Target, metalloproteinase inhibitor 2 from Austrofundulus limnaeus: MSSLEDLCNSEAVISVSVIGKKEVDNGAMIKYSVHAIQVYKGPVGGIDAVYSPLGCAVDLQADWTQYVITGGLEADGTVHITSCNFIKRWDELSDDELNLLKNYQNSCK

Starting nanobody, numbered sequentially along the chain: QVQLVESGGGLVQAGGSLRLSCAASGSIPGIYREGWYRQAPGKQRELVAAIFTFDNLYYADSVKGRFTLSRDNAKNTVYLQMNSLKPEDTAVYYCNVRARSEYWGQGTQVTVSS

Predicted structure:
């Protein structure tokens, strides 16, 4: 799936700084506590965590590292992610990826 | 080789104010986080206040409404205005800048007496 398709098809496209991580739901999930920096798509404000299944290849650094993340959106506004989502550190984004983040919505159908 | 130099720490009575300054010796390209951490004796270092990309501000819950972070780009300087200080604010305060590399000041002691 292209980066454009992933951005267009995801319910959430956000940039967050990751504060902490904790196993929840009897070890079935990892909760990453976050500070929301930019919401490109998804709920306005109120994002304070993202969730990943335990055993998924997702491993976010809980040291205030900033990421761009795509994900699914629960009814309560929480974000769920897997290794199939776009997940990249802000300092590793290419100029093309930064332009795509700014402009992708113009190209979605 | 860019260095971060903190100033403005010291001893103050509870309810008082201090203003911390962090001056960078040169330009750091690609900054996406800059601000202040603090570390009290026997505790882990914690982020107190920071400016992220898009001028997104963060304050720890324990300092909201009392501390104000600001930046003077012409001077390459970040300020932390600390008002209504409490003994619990006693710590070494470290200036921190994150880009491709991470830069730390040497720390400035803030002591708030009751």

All structures and binding effects described here were computed, and none was measured.

## Round 1: Y32R

For this binder, Y32R was predicted to hinder binding severely. In the starting design, which served as the first baseline, Tyr32 of CDR1 lay against the target's Gln66, Trp90 and Asp91. The arginine variant could not be placed reliably. Although arginine might have paired with Asp91, the result suggested that a flexible, charged chain was a poor substitute for a ring beside Trp90.

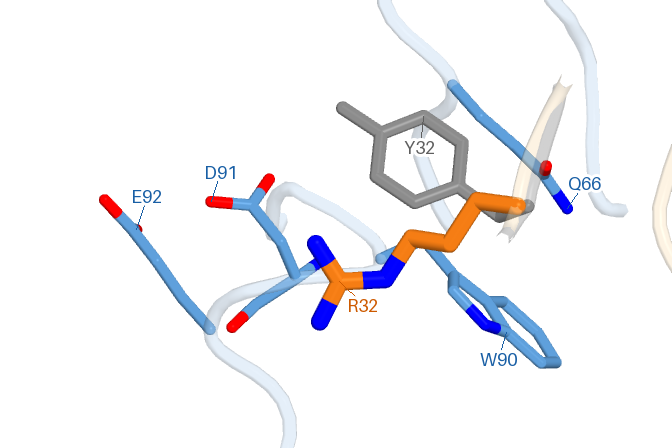
Y32R overlaid on the baseline pose near target Gln66, Trp90 and Asp91, with the old side chain in gray, the new one in orange and target residues in blue. These views use one predicted model apiece and draw its polar contacts as dashes; the description keeps to bonds found in a majority of the models.

## Round 2: F52L and Y58D

Binding was modelled for F52L with Y58D, which together hurt it badly. In the baseline's CDR2, Phe52 covered the target's strand residues Ser17, His35, Ile37 and Trp64, while Tyr58 also leaned on His35 and Trp64. No dependable pose emerged for the variant. Stripping both rings from this largely nonpolar patch probably cost it close packing, but the mutations' separate effects were unresolved.

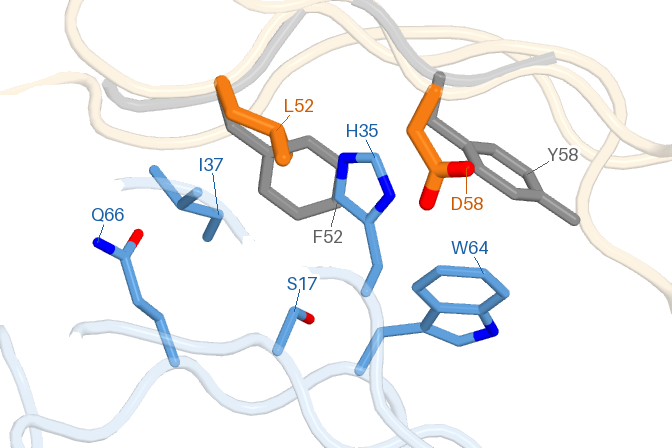
F52L and Y58D overlaid on the baseline pose, with target Ser17, His35, Ile37 and Trp64.

## Round 3: F52I and F54M

On a quick pass, F52I with F54M seemed to hurt predicted binding greatly. Besides replacing Phe52, this pair removed the CDR2 ring of Phe54, which had rested against the target's Gln38 and Trp90. The variant's position was uncertain. Both replacements were hydrophobic, hinting that at least one site also needed a flat aromatic shape.

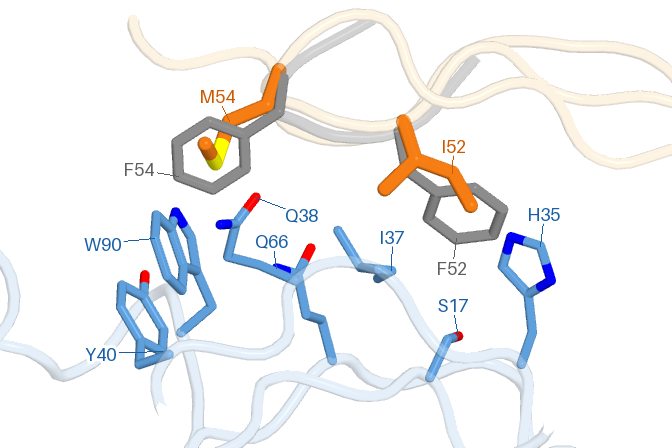
F52I and F54M overlaid on the baseline pose, with target His35, Ile37, Gln38 and Trp90.

## Round 4: F54D

The predicted affinity conferred by F54D trailed far behind that of the baseline. Phe54 had offered a broad nonpolar face to the target's Gln38 and Trp90, and with aspartate there was no reliable pose. A short carboxylate covers little of a tryptophan and is costly to remove from water, either of which could explain the drop.

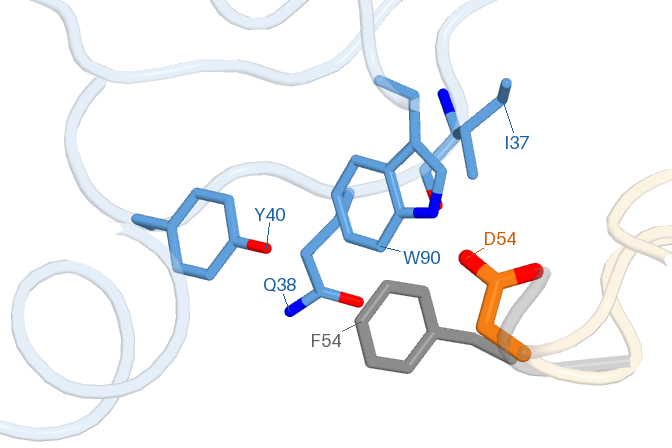
F54D overlaid on the baseline pose, with target Ile37, Gln38, Tyr40 and Trp90.

## Round 5: F54T

For this binder, F54T was expected to hinder binding sharply, and the complex again remained unresolved. Threonine is uncharged, so aspartate's charge was unlikely to be the whole story in the previous round. Both small residues probably lacked the surface that Phe54 had spread across the target's Gln38 and Trp90.

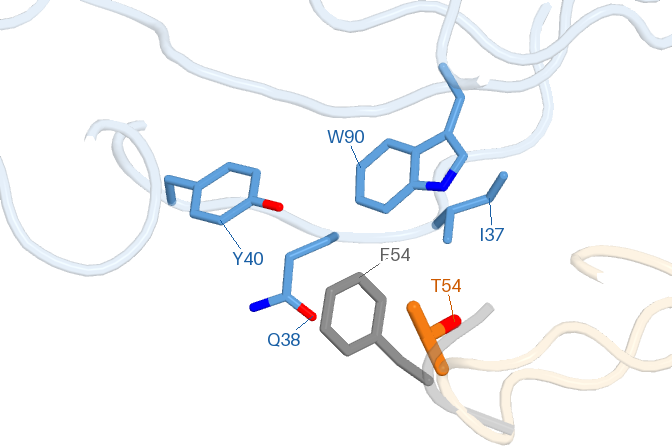
F54T overlaid on the baseline pose, with target Ile37, Gln38, Tyr40 and Trp90.

## Round 6: F52I

Binding was computed for F52I alone, which hurt it severely. With no trustworthy pose, the fate of Phe52's contacts with the target's Ser17, His35, Ile37 and Trp64 was unknown. Isoleucine is hydrophobic but shorter and branched near the backbone, and probably could not span that patch. This mutation was enough to account for round 3, leaving the effect of F54M open.

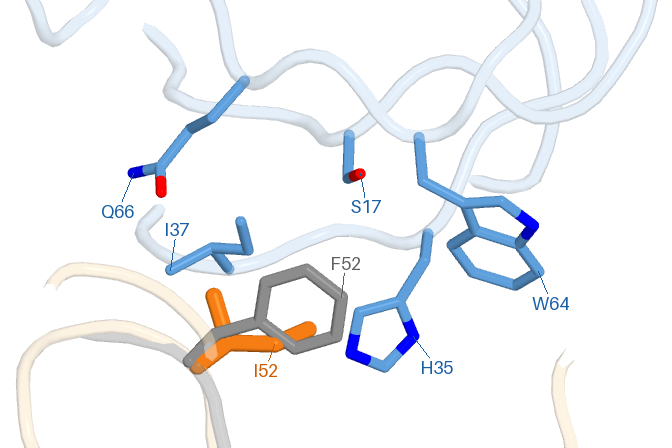
F52I overlaid on the baseline pose, with target Ser17, His35, Ile37 and Trp64.

## Round 7: N56I

At first look, N56I seemed to hurt modelled binding badly. Asn56 in CDR2 had hydrogen-bonded to the target's His35 and to the backbone of Ala36 and Ile37, while also nestling against Ile37. The variant had no convincing placement. Isoleucine's side chain cannot form hydrogen bonds, so it would presumably have left these polar groups on the target's strand without a partner.

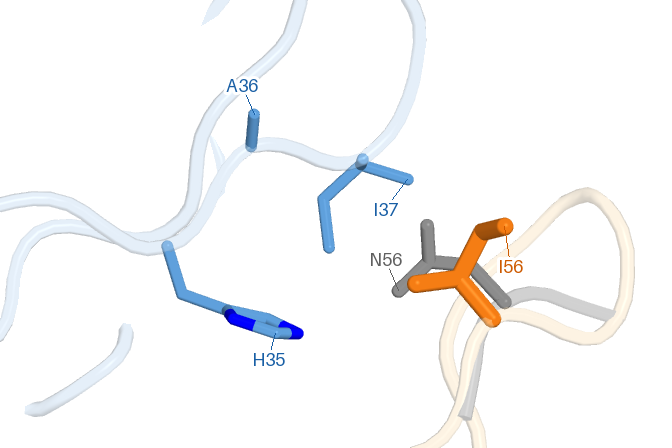
N56I beside target His35, Ala36 and Ile37.

## Round 8: Y32H

The predicted affinity conferred by Y32H exceeded that of the baseline. Histidine kept tyrosine's contacts with the target's helical residues Trp90 and Asp91 but gave up the one with Gln66. A smaller polar ring may have fitted more comfortably between an aromatic and an acidic neighbour, although the contacts alone did not explain the gain. Y32H was carried forward into a new baseline.

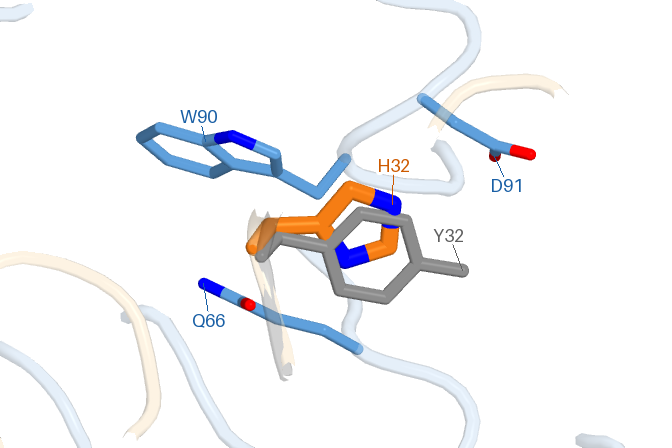
Y32H beside target Gln66, Trp90 and Asp91.

## Round 9: R100I

For this binder, R100I was predicted to hinder binding greatly. Arg100 in CDR3 had only grazed the target's Asp91, yet the isoleucine variant could not be positioned with confidence. So light a contact did not explain the size of the loss. One possibility was that a positive charge near the target's acidic Asp91 and Glu92 helped even without tight pairing.

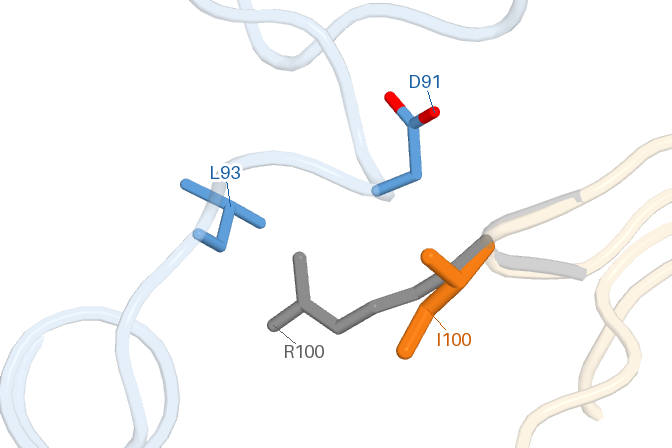
R100I overlaid on the baseline pose, with target Asp91 and Leu93.

## Round 10: L57Q

Binding was modelled for L57Q, which hurt it, though less than the earlier losses had. Leucine and glutamine at this CDR2 position both made only glancing contact with the target's His35, so the contacts offered no explanation. Leu57 may have helped support the loop between the binder's Asn56 and Tyr58. The baseline kept leucine.

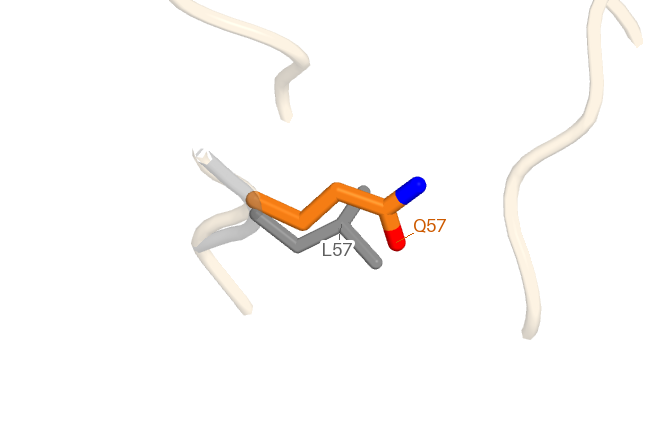
L57Q, with no target residue near enough to be drawn.

## Round 11: R33L and Y58T

A quick pass suggested that R33L with Y58T hurt predicted binding severely. Arg33 in CDR1 had donated a hydrogen bond to the backbone of the target's Trp64, and Tyr58 had lain against His35 and Trp64. The variant's pose was unreliable. As in round 2, loss of the Tyr58 ring accompanied a large drop, but a second mutation again prevented assigning the cause.

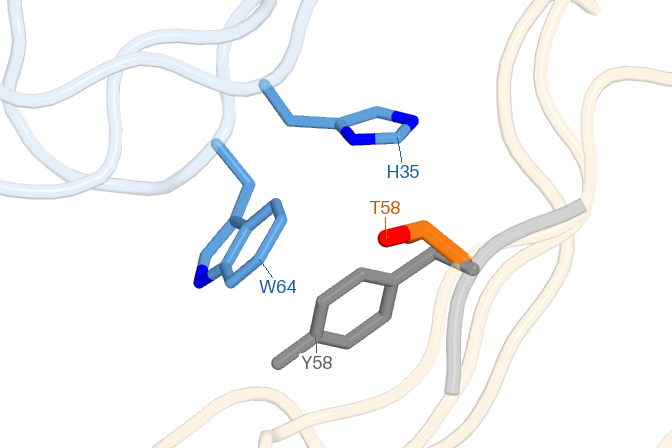
Y58T beside target His35 and Trp64.

## Round 12: R33V and R98Q

The computed affinity conferred by R33V with R98Q fell far short of the baseline's. Arg33 had bonded to the target's Trp64 backbone, while Arg98 in CDR3 had formed a salt bridge with the target's Asp91 despite sitting near its like-charged Arg89. No credible pose was found. Any relief of that repulsion apparently did not offset the losses, which could have come from either mutation or both.

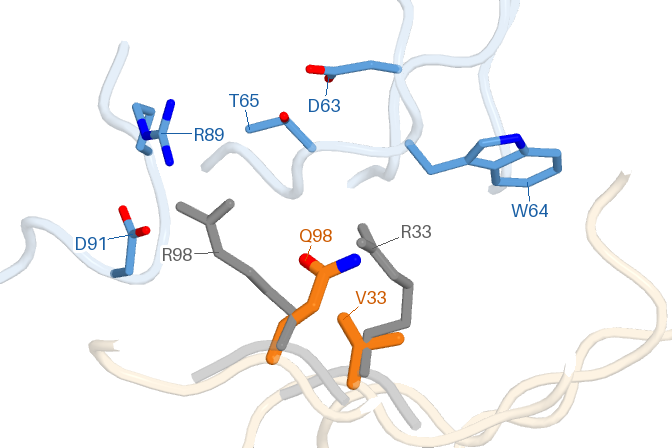
R33V and R98Q with target Asp63, Trp64, Arg89 and Asp91.

## Round 13: N56S

For this binder, N56S was expected to hinder binding strongly. Serine retained the hydrogen bond to the target's His35 and the contact with Ile37, but the bonds to the backbone of Ala36 and Ile37 disappeared. Together with N56I, this pointed to those backbone bonds as asparagine's key contribution. Its amide can donate and accept at once, and reaches farther than serine's hydroxyl.

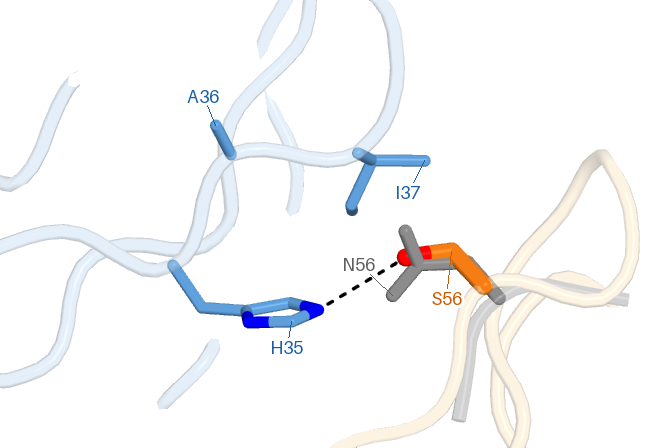
N56S beside target His35, Ala36 and Ile37.

## Round 14: F52L

Binding was computed for F52L alone, which hurt it badly and left the pose in doubt. Leucine branches farther from the backbone than isoleucine, yet it was no substitute for Phe52 against the target's Ser17, His35, Ile37 and Trp64. The missing ring therefore seemed more important than the branch point. This also meant that round 2 said little about Y58D.

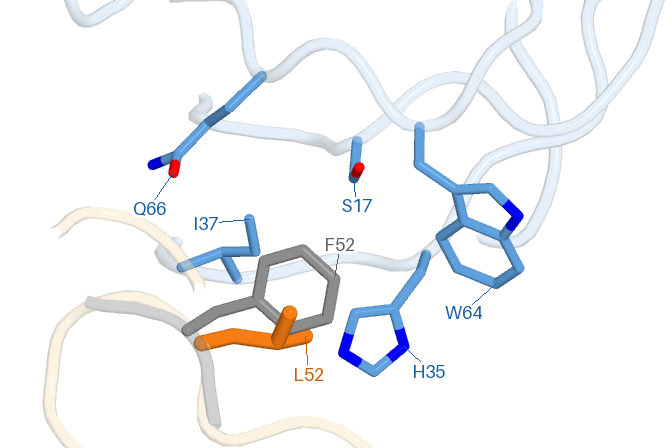
F52L overlaid on the baseline pose, with target Ser17, His35, Ile37 and Trp64.

## Round 15: F52T

On a quick pass, F52T seemed to hurt modelled binding greatly. No well-defined complex replaced the one in which Phe52 covered the target's strands. Threonine's hydroxyl might have suited the target's Ser17 or His35, but the side chain was probably too small to cover Ile37 and Trp64 as well, consistent with the leucine and isoleucine results.

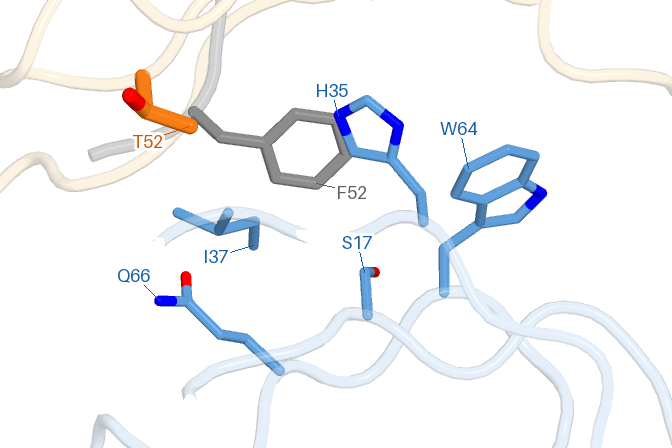
F52T overlaid on the baseline pose, with target Ser17, His35, Ile37 and Trp64.

## Round 16: T53N

The predicted affinity conferred by T53N surpassed that of the baseline. Like threonine before it, asparagine at this CDR2 position hydrogen-bonded to the target's Gln66 and sat against Trp90. The unchanged partners did not account for the gain, though the longer amide may have met Gln66 at a better angle. T53N joined Y32H in the baseline.

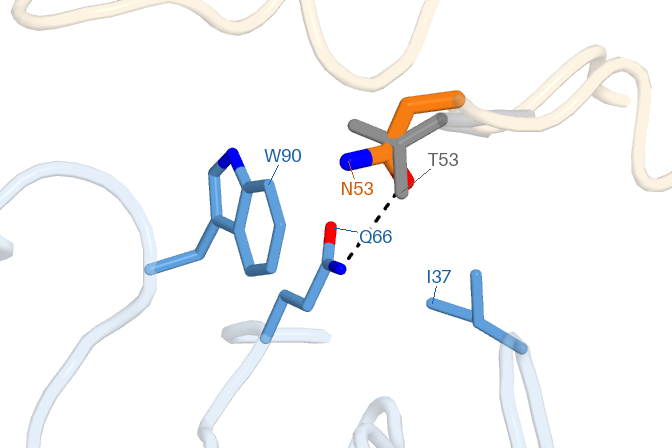
T53N beside target Ile37, Gln66 and Trp90.

## Round 17: G30N

For this binder, G30N was predicted to be about binding-neutral. Neither glycine nor asparagine at this CDR1 position made lasting contact with the target, which probably explained why a small polar side chain was tolerated. The mutation was not adopted in this round.

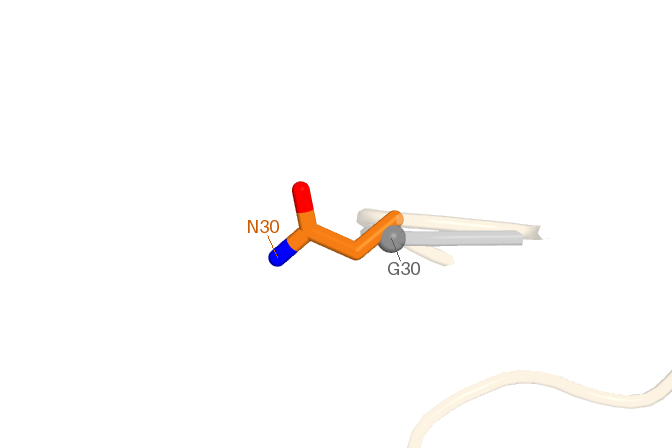
G30N, with no target residue near enough to be drawn.

## Round 18: H32T and L57S

Binding was modelled for H32T with L57S, which together hurt it. Thr32 still touched the target's Trp90 but lost histidine's contact with Asp91, while Ser57, like leucine, only brushed His35. Losing the ring at position 32 may have mattered, but a polar residue at position 57 had already been unfavorable in round 10, so either mutation could have been responsible.

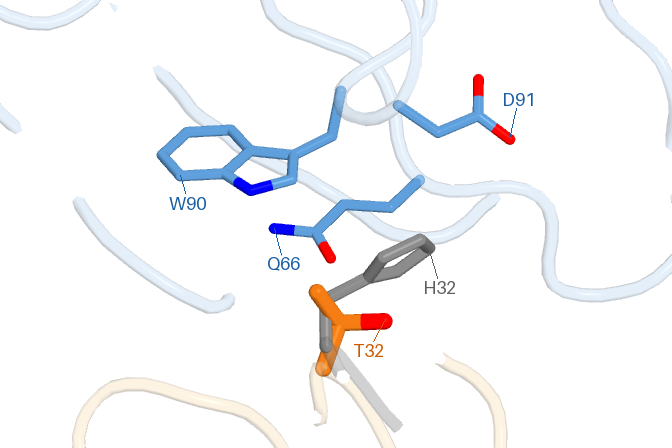
H32T beside target Gln66, Trp90 and Asp91.

## Round 19: G30N and R33M

At first look, G30N with R33M seemed to help predicted binding. Neither new residue kept steady contact with the target, and Arg33's hydrogen bond to the Trp64 backbone was gone. The gains appeared in CDR3. The binder's Arg98 left its salt bridge with the target's Asp91, moved clear of Arg89, lay against Trp64 and bonded to the backbone of Asp63. The binder's Arg100 gained a hydrogen bond to the Asp91 backbone.

Because G30N alone had been neutral on the same baseline, R33M was the likely driver, although it was never tested by itself. Removing the charge at position 33 may have let Arg98 approach Trp64. Arg33 was thus dispensable here, which cast suspicion on the partner mutations in rounds 11 and 12 without clearing leucine or valine. Both mutations were kept.

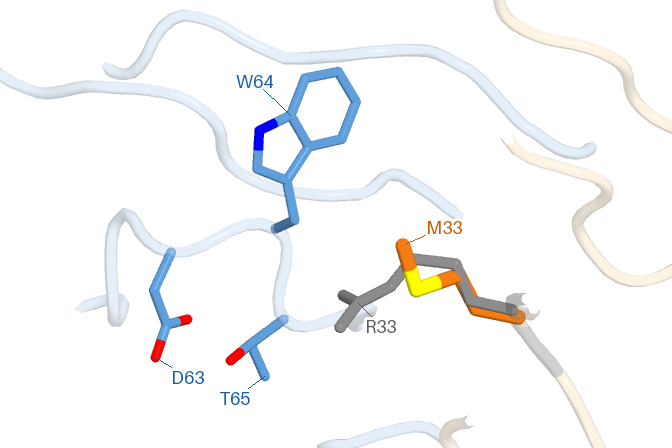
R33M beside target Asp63, Trp64 and Thr65.

## The resulting design

The best design carried G30N, Y32H, R33M and T53N. It was predicted to bind far better than the starting nanobody, and its interface was modelled with confidence.

Final sequence: QVQLVESGGGLVQAGGSLRLSCAASGSIPNIHMEGWYRQAPGKQRELVAAIFNFDNLYYADSVKGRFTLSRDNAKNTVYLQMNSLKPEDTAVYYCNVRARSEYWGQGTQVTVSS

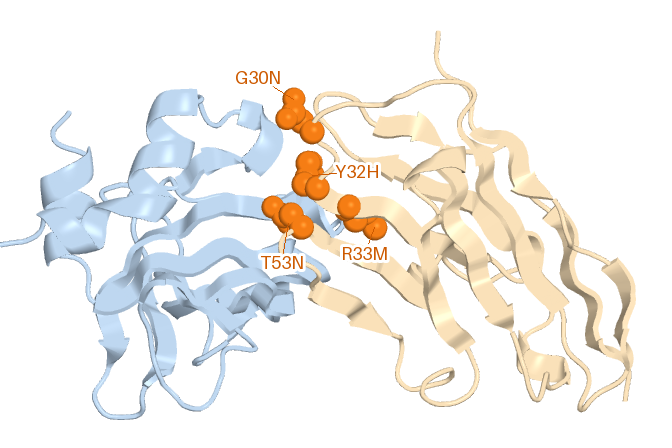
The whole final complex, with the target in pale blue, the binder in pale orange and side chains that differ from the start as orange spheres.

## What this target wants from a binder

The predictions favored an aromatic CDR2 with precisely placed amides. Position 52 needed phenylalanine's broad ring over the target's Ser17, His35, Ile37 and Trp64, and position 54 favored the same ring against Gln38 and Trp90. Asparagine was preferred at position 56, where it bonded to His35 and the adjoining strand backbone, and at position 53, facing Gln66. In CDR1, histidine was the best residue tried at position 32, beside the target's Trp90.

In the final model, the target's Trp64 was also surrounded by the binder's Tyr58, Arg98 and framework residues Tyr37 and Leu47, though none of these was mutated alone. The predictions favored uncharged methionine at position 33, together with CDR3 arginines at 98 and 100 that reached the target's backbone at Asp63 and Asp91.

They argued against aliphatic or small residues at 52, small polar or acidic residues at 54, any loss of the backbone bonds at 56, and arginine at 32. Light contact was no guarantee that a position was free to change, since both L57Q and R100I lowered predicted binding.